# Side-chain swaps in a nanobody against a Flavobacteriaceae toxin

Target, a Flavobacteriaceae toxin (possibly a single domain of it): MGNYKLSSRATVDISDIYMYGINKFGVKLSKSYVLELHQNLNLLIKHKELWRPAFYIKNGLFKYSYKSHIIFFVEDEHFVFISRILHKTMDFRSHL

Starting nanobody, numbered sequentially along the chain: EVQLAESGGGLVEPGGSLRLSCAASGRTLGGLPMGWGRQAPGKQRELVATILGTGSLLYVDSVKGRFTISRDNAKNTVYLQMNSLKPEDTAVYYCNAYRVTVTSFKADSWGQGTQVTVSS

Predicted starting complex, target first:
Amino acid sequence: MGNYKLSSRATVDISDIYMYGINKFGVKLSKSYVLELHQNLNLLIKHKELWRPAFYIKNGLFKYSYKSHIIFFVEDEHFVFISRILHKTMDFRSHL
Amino acid sequence: EVQLAESGGGLVEPGGSLRLSCAASGRTLGGLPMGWGRQAPGKQRELVATILGTGSLLYVDSVKGRFTISRDNAKNTVYLQMNSLKPEDTAVYYCNAYRVTVTSFKADSWGQGTQVTVSS
């Protein structure tokens, strides 16, 4: 497993995270957070021991927590598909 | 590629109102966060209002309570309602859409801008 792909919804999620962070914390901190998030996506695909089941939401769904956000993803034959990246305080069922 | 067209700027007296529009054409924006920035002469461009993909609204303090951002997805258009305008609101107003990638943190698209001038 050497690759991940972002869903169109996950791309919007990351873009929202960046823009929210700029508004609340400034460009520097927001950019750093997003860069770290991408680094954790790369870590995630190499280390299945970090995966947590989220089957109570949807069969085959996994999750991984990074700071204020939870990454939701599924495993495909050749890659990890990132479905959503949601803030910890969100109602995941309404977004998944 | 997305093309953005701002309109609705003009000359207005202090206390007046204007409504800016930003029509998007070309590639579908896909629910991306969109916003309005402004640049006054001799100043850096600043973001003033943002509507997130979630629908949440963000404003800078200087415009809170006076400006309202909204989106009409059917028309692929974003609006900025500006009330109680002040001379310090004078600037070129730019609409933008943000698509953040691993390699890019710049606005995905910016329009040509629309001039807003507030003077007596």

None of these binders was made or assayed; all structures and binding effects are computed predictions.

## Trial 1: V100H

With V100H, the nanobody is predicted to bind much more weakly than the starting design, the first baseline. In CDR3, Val100 rests against target Ile14, Ser15 and Tyr18, and its backbone hydrogen-bonds to Ser15. The variant has no reliable placement, suggesting that this loop, as it stands, poorly accommodates the larger, polar histidine.

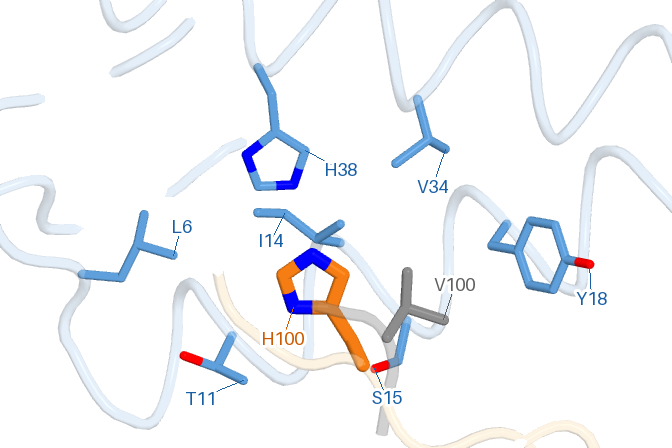
V100H near target Ile14, Ser15 and Tyr18, with the old side chain gray, the new one orange and target residues blue. These views use one predicted model apiece and draw its polar contacts as dashes; some don't hold up in repeat predictions, and the text doesn't count them.

## Trial 2: G31A/L58S

G31A/L58S is predicted to bind more weakly. Ala31 in CDR1 gains contact with target Val12, but CDR2 trades Leu58, which covers target Tyr20 and Asn23, for a serine that only grazes Asn23. Lost hydrophobic cover is a plausible cause, though neither swap is tested alone.

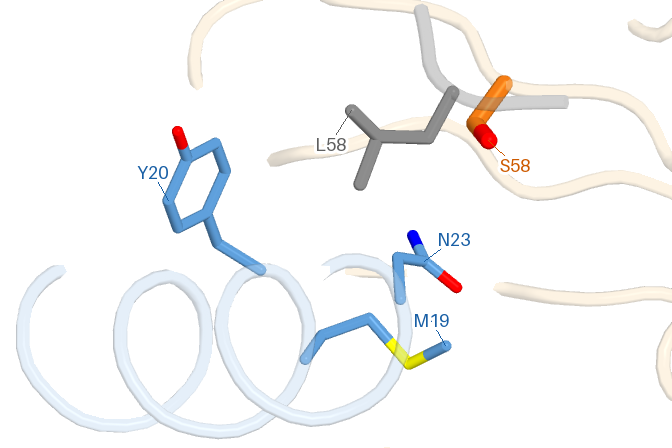
L58S beside target Tyr20 and Asn23.

## Trial 3: L57T/Y98F/V102I

L57T/Y98F/V102I leaves predicted binding about the same. Binder position 57 stays off the target, and Phe98 meets target Met19 as the tyrosine did. Ile102 adds target Tyr4 and Leu6 to its His38 contact, without net benefit.

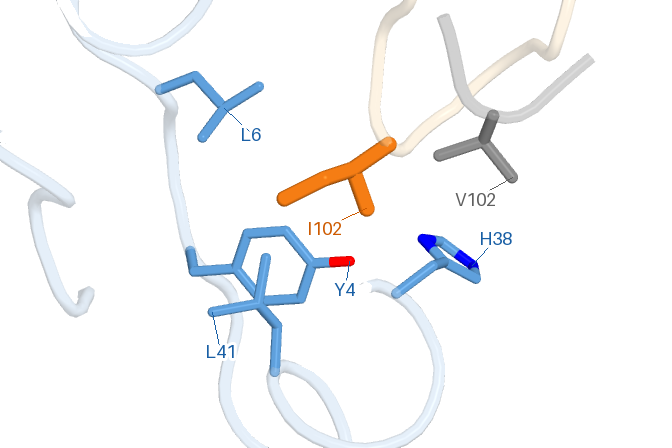
V102I among target Tyr4, Leu6 and His38.

## Trial 4: F105I

Predicted binding changes little with F105I. In CDR3, isoleucine retains the ring's contacts with target Tyr18, Lys31 and Val34, losing Leu35, while binder Thr101 gains a backbone hydrogen bond to target His38. An aromatic side chain appears dispensable here.

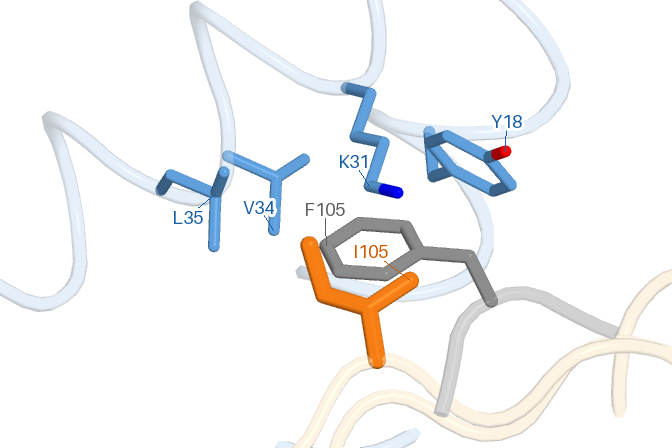
F105I beside target Tyr18, Lys31, Val34 and Leu35.

## Trial 5: T50I

The T50I variant is predicted to bind far more weakly. Thr50 in CDR2 lies against target Met19, and the variant cannot be placed with confidence. Although isoleucine generally suits methionine, this site may need threonine's smaller size or its hydroxyl.

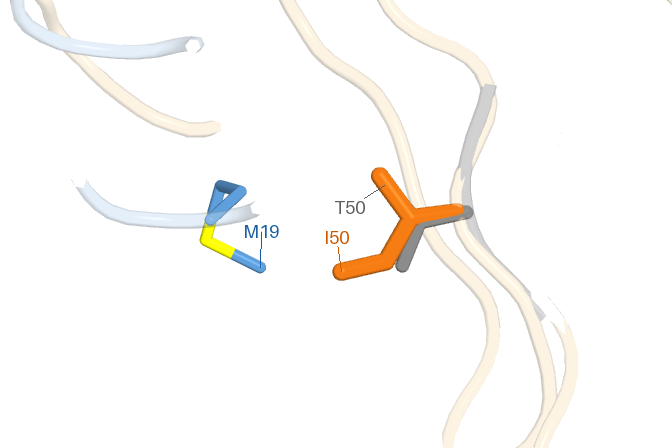
T50I overlaid on the baseline pose, beside target Met19.

## Trial 6: P33S/F105G

P33S/F105G is also predicted to bind much more weakly. Pro33 in CDR1 touches target Ser15, Asp16 and Met19, while Phe105 covers the patch around target Val34. Both swaps remove nonpolar surface and loosen the backbone, so either could explain the absence of a dependable model.

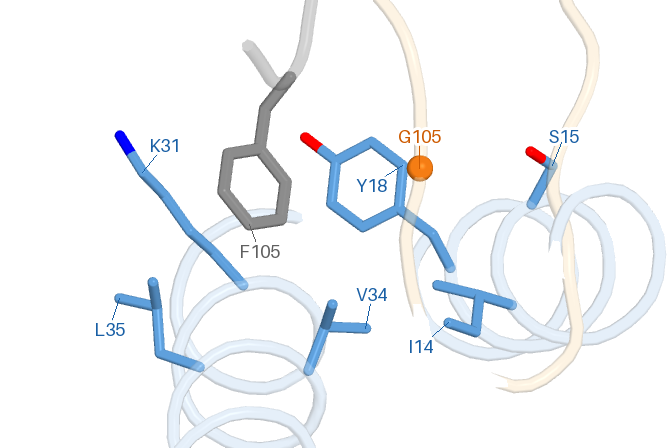
F105G overlaid on the baseline pose, near target Tyr18, Val34 and Leu35.

## Trial 7: L52Q/V100A/T101S

Together, L52Q/V100A/T101S give far weaker predicted binding, with no convincing pose. Binder Leu52, beside target Asp16, becomes polar; Val100 loses carbons that face target Ile14 and Tyr18; and Thr101, only brushing target His38, shrinks. Their effects cannot be separated.

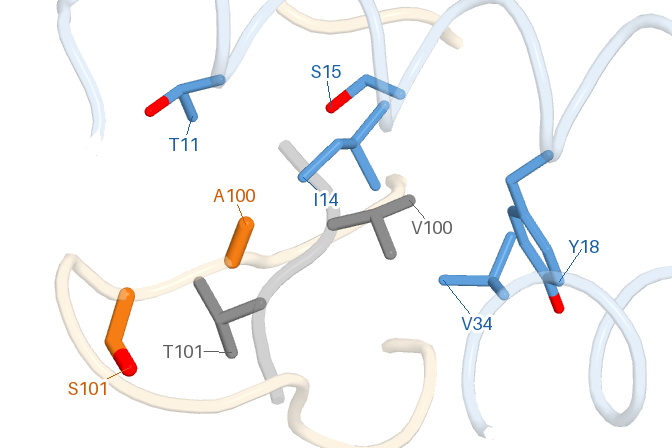
V100A/T101S near target Ile14, Ser15 and Tyr18.

## Trial 8: Y98I

Y98I is predicted to bind more tightly and becomes the baseline. Tyrosine at this CDR3 position contacts only target Met19, whereas isoleucine also reaches Ser15 and Tyr18. A compact, branched side chain apparently fits this helix face better than a ring. In CDR2, Leu52 gains contact with target Met19, and Thr50 a hydrogen bond to target Asn23.

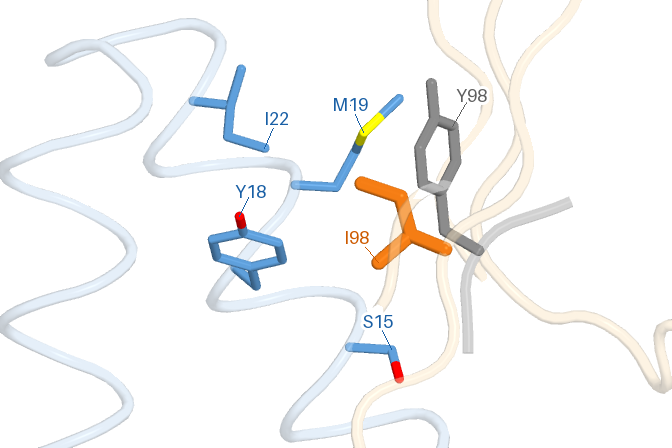
Y98I against target Ser15, Tyr18 and Met19.

## Trial 9: T54S/K106Q/D108Q

With T54S/K106Q/D108Q, the design is predicted to bind more tightly again, and all three swaps carry forward. Ser54 keeps CDR2's backbone hydrogen bond to target Asp16. In CDR3, position 106 has no stable contact before or after, and position 108 shifts from grazing target Tyr18 to grazing Ile22. Framework Leu47 now meets target Ile22, but these modest changes do not clearly explain the gain.

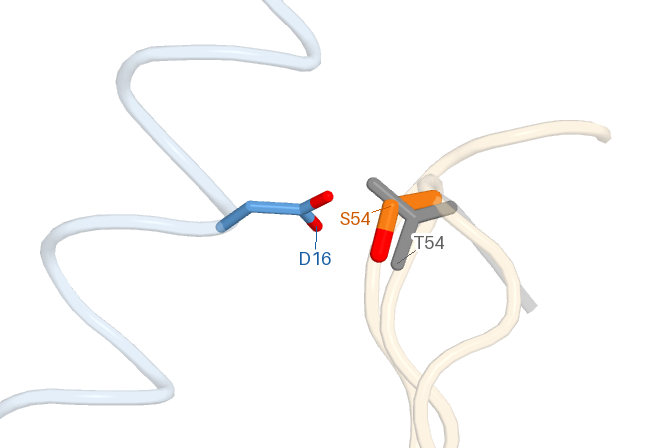
T54S beside target Asp16.

## Trial 10: L32F/I98S/R99P

L32F/I98S/R99P is predicted to bind about as well as the baseline, which is retained. Ser98 keeps target Met19 but loses Ser15 and Tyr18. Phe32 in CDR1 spreads from target Val12 to Thr11 and Ser15, while Pro99 contacts target Tyr18 and forms a backbone hydrogen bond to Ser15. These gains may offset the losses.

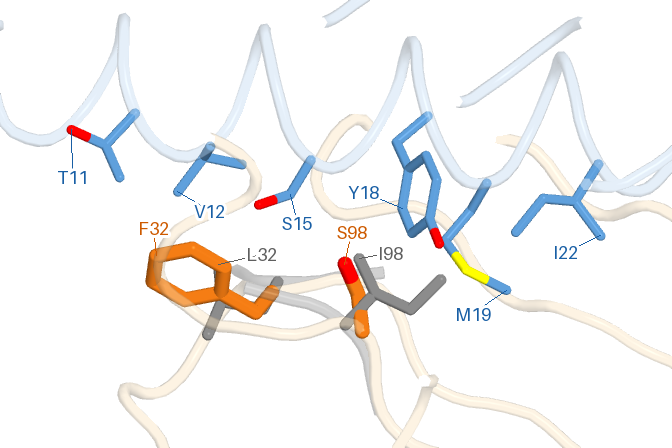
I98S and L32F near target Val12, Ser15, Tyr18 and Met19.

## Trial 11: V100H/F105M

The V100H/F105M pair is predicted to bind more tightly and becomes the baseline. CDR3 rearranges its contacts: His100 meets target Thr11, and Met105 meets Leu35 instead of Tyr18, Lys31 and Val34. Binder Gln106 takes over Val100's former partners, Ile14, Ser15 and Tyr18. Since V100H alone was unfavorable in trial 1, histidine seems to depend on its neighbors, perhaps on a glutamine that can fill the vacated site.

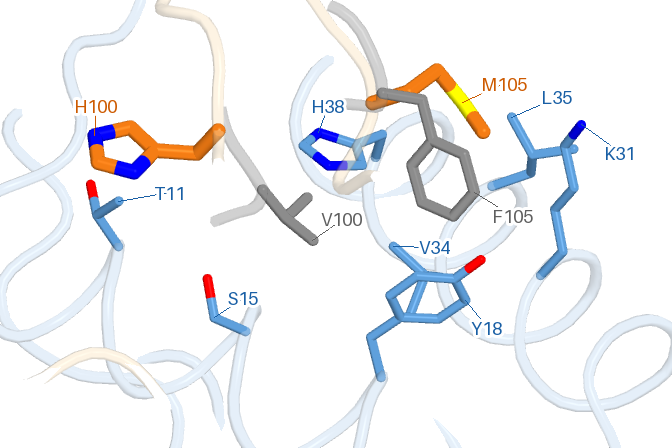
V100H/F105M near target Thr11, Tyr18 and Leu35.

## Trial 12: I98S

On its own, I98S is predicted to bind much more weakly. Serine gives up target Ser15 and Tyr18 and scarcely reaches Met19, and binder Leu52, Gln106 and Gln108 also lose contacts. Ile98 appears to anchor the interface; in trial 10, the accompanying swaps or the different CDR3 may have masked its loss.

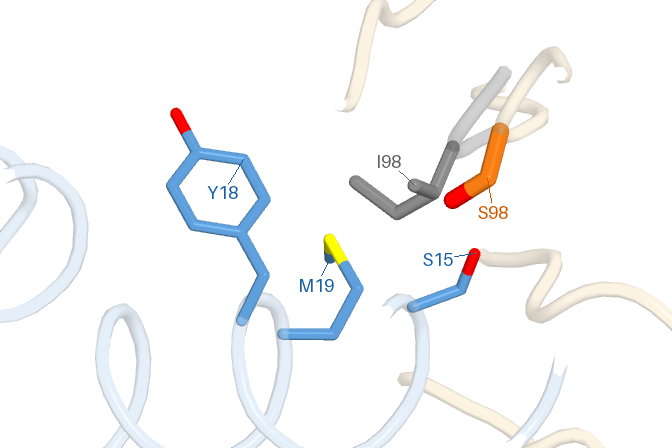
I98S facing target Ser15, Tyr18 and Met19.

## Trial 13: G53V/S54V

G53V/S54V weakens predicted binding. Both CDR2 positions keep their backbone hydrogen bonds to target Asp16, and Val53 adds contact with Val12 and Asp16. However, binder Leu32 loses target Val12, and Gln106 loses a hydrogen bond to target His38. Two branched side chains may crowd this turn and shift the binder.

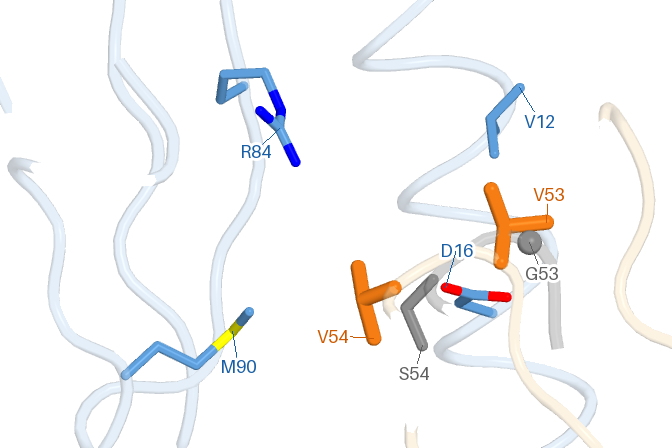
G53V/S54V near target Val12 and Asp16.

## Trial 14: Q106K

Restoring lysine with Q106K yields a design predicted to bind more weakly. Gln106 lies against target Ile14, Ser15 and Tyr18 and hydrogen-bonds to His38; lysine retains only Tyr18. A neutral amide, able to donate and accept hydrogen bonds, probably suits this partly nonpolar site better than a charge.

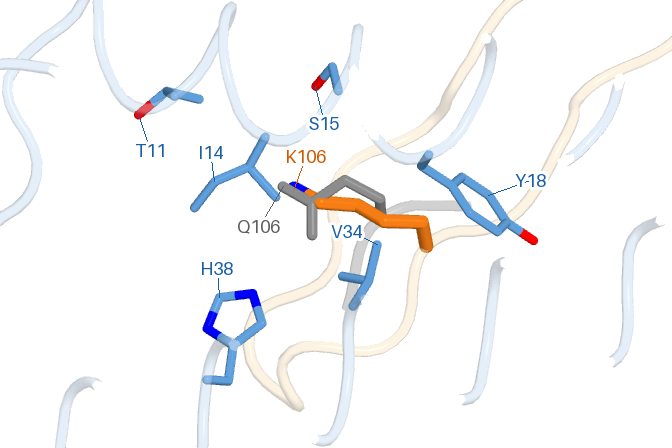
Q106K among target Ile14, Ser15, Tyr18 and His38.

## Trial 15: L32G/S56R/S104D

L32G/S56R/S104D makes little difference to predicted binding. Gly32 loses most of leucine's contact with target Val12, while Arg56 in CDR2 newly reaches target Tyr20. Asp104 in CDR3 stays peripheral, skimming target Leu6 and His38. The changes may be individually minor or may cancel.

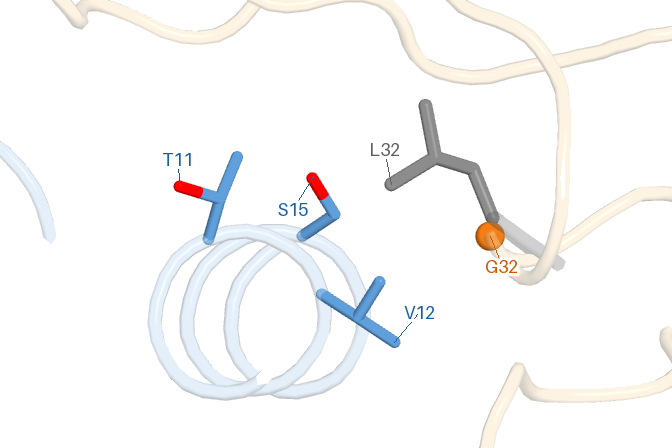
L32G beside target Val12.

## Trial 16: S56R/S104D/Q108L

Predicted binding is likewise about level with the baseline for S56R/S104D/Q108L. Arg56 again meets target Tyr20, and Asp104 remains marginal. Leu108 contacts target Met19, whereas glutamine contacted Ile22. The added hydrophobicity brings no evident advantage in this combination.

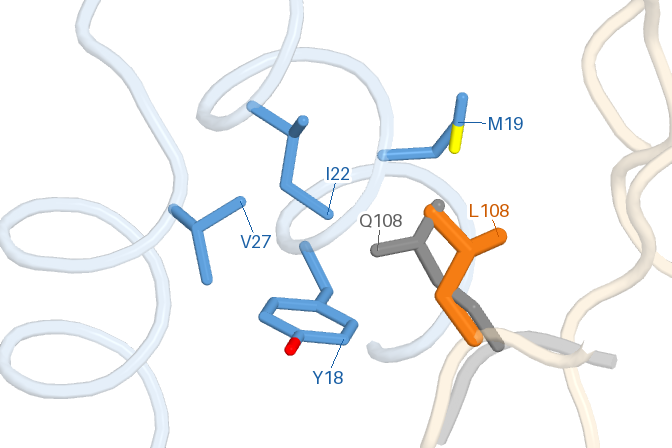
Q108L near target Met19 and Ile22.

## Trial 17: L58W

L58W is predicted to bind far more weakly, and its position on the target is uncertain. Binder Leu58 normally lies against target Tyr20 and Asn23, where an indole may be too bulky. Alongside the serine in trial 2, this suggests a preference for a medium-sized nonpolar residue.

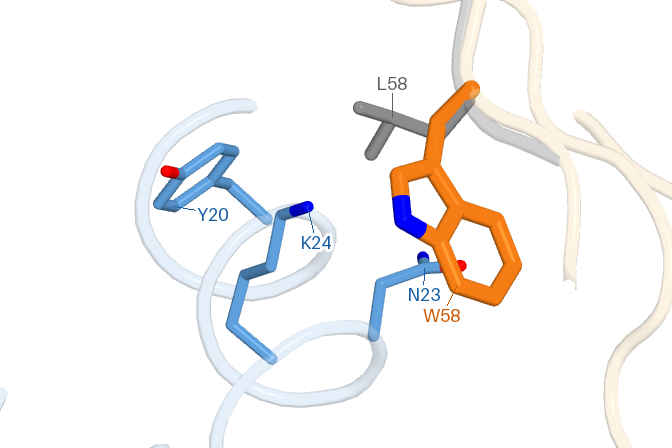
L58W overlaid on the baseline pose, near target Tyr20 and Asn23.

## Trial 18: T50H/G53K/M105L

Much weaker binding is predicted for T50H/G53K/M105L, which has no trustworthy pose. The swaps replace Thr50, which contacts target Met19 and hydrogen-bonds to Asn23, enlarge Gly53 beside target Asp16, and alter Met105 at target Leu35. Crowding in CDR2 would agree with trials 5 and 13, but no swap is isolated.

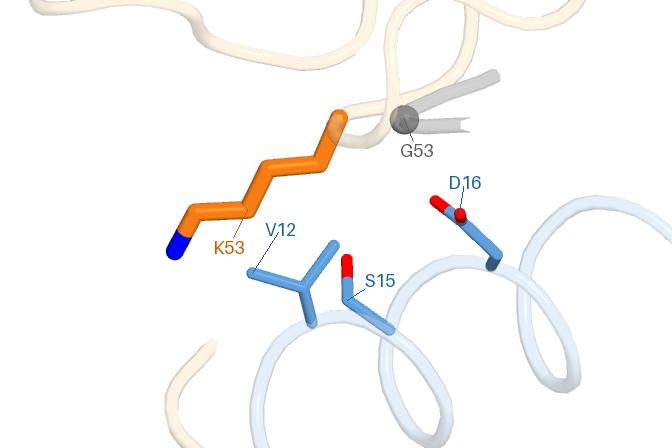
G53K near target Val12, Ser15 and Asp16.

## Trial 19: P33I/I98L

The P33I/I98L variant is predicted to bind much more weakly and cannot be reliably positioned. Binder Pro33 and Ile98 both contact target Ser15 and Met19. The replacements remain hydrophobic, so shape or backbone rigidity probably matters at one or both positions.

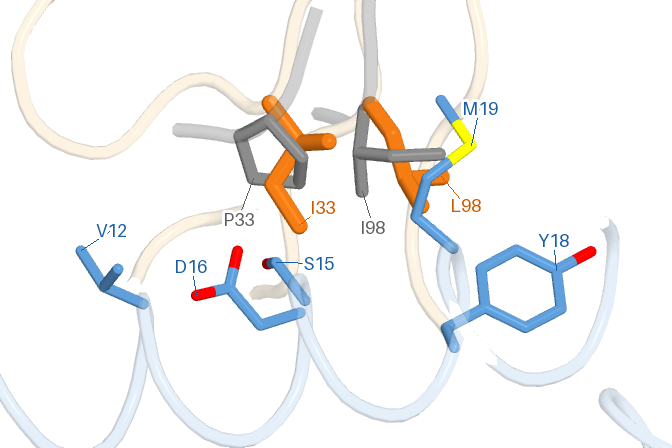
P33I/I98L overlaid on the baseline pose, near target Ser15, Tyr18 and Met19.

## The resulting design and the target's preferences

The best design is the baseline from trial 11, carrying T54S/Y98I/V100H/F105M/K106Q/D108Q. It is predicted to bind far more tightly than the starting nanobody, with a confidently modelled interface.

Final sequence: EVQLAESGGGLVEPGGSLRLSCAASGRTLGGLPMGWGRQAPGKQRELVATILGSGSLLYVDSVKGRFTISRDNAKNTVYLQMNSLKPEDTAVYYCNAIRHTVTSMQAQSWGQGTQVTVSS

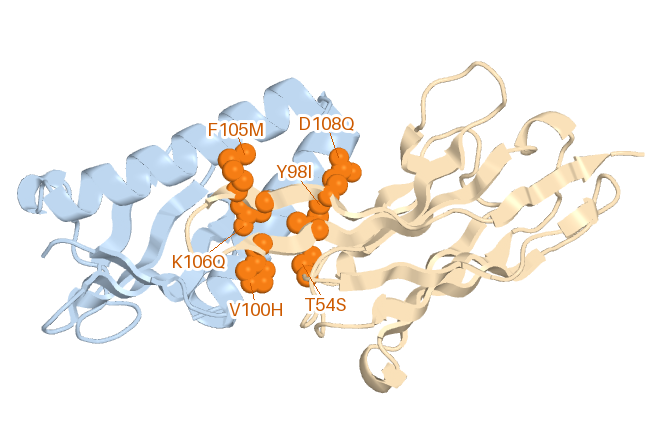
The final complex, with the target pale blue, the binder pale orange and side chains that differ from the start as orange spheres.

The predictions favor a close fit to the target's helical face from Thr11 to Asn23, with Met19 surrounded by binder Pro33, Thr50, Leu52 and Ile98. Single swaps best support a branched hydrophobic residue at 98, a small threonine at 50, leucine at 58 against target Tyr20 and Asn23, and a neutral glutamine at 106 reaching target Ile14, Tyr18 and His38. Combined swaps suggest keeping Pro33, along with small residues at 53 and 54, whose backbone engages target Asp16. His100 and Met105 are favored as a pair, in a loop that already holds Gln106.

The predictions argue against added bulk at binder positions 50, 53 and 58, an uncompensated serine at 98, and lysine at 106 in the final loop. Extra contacts from positions 56 and 102 bring no evident benefit in the combinations tried.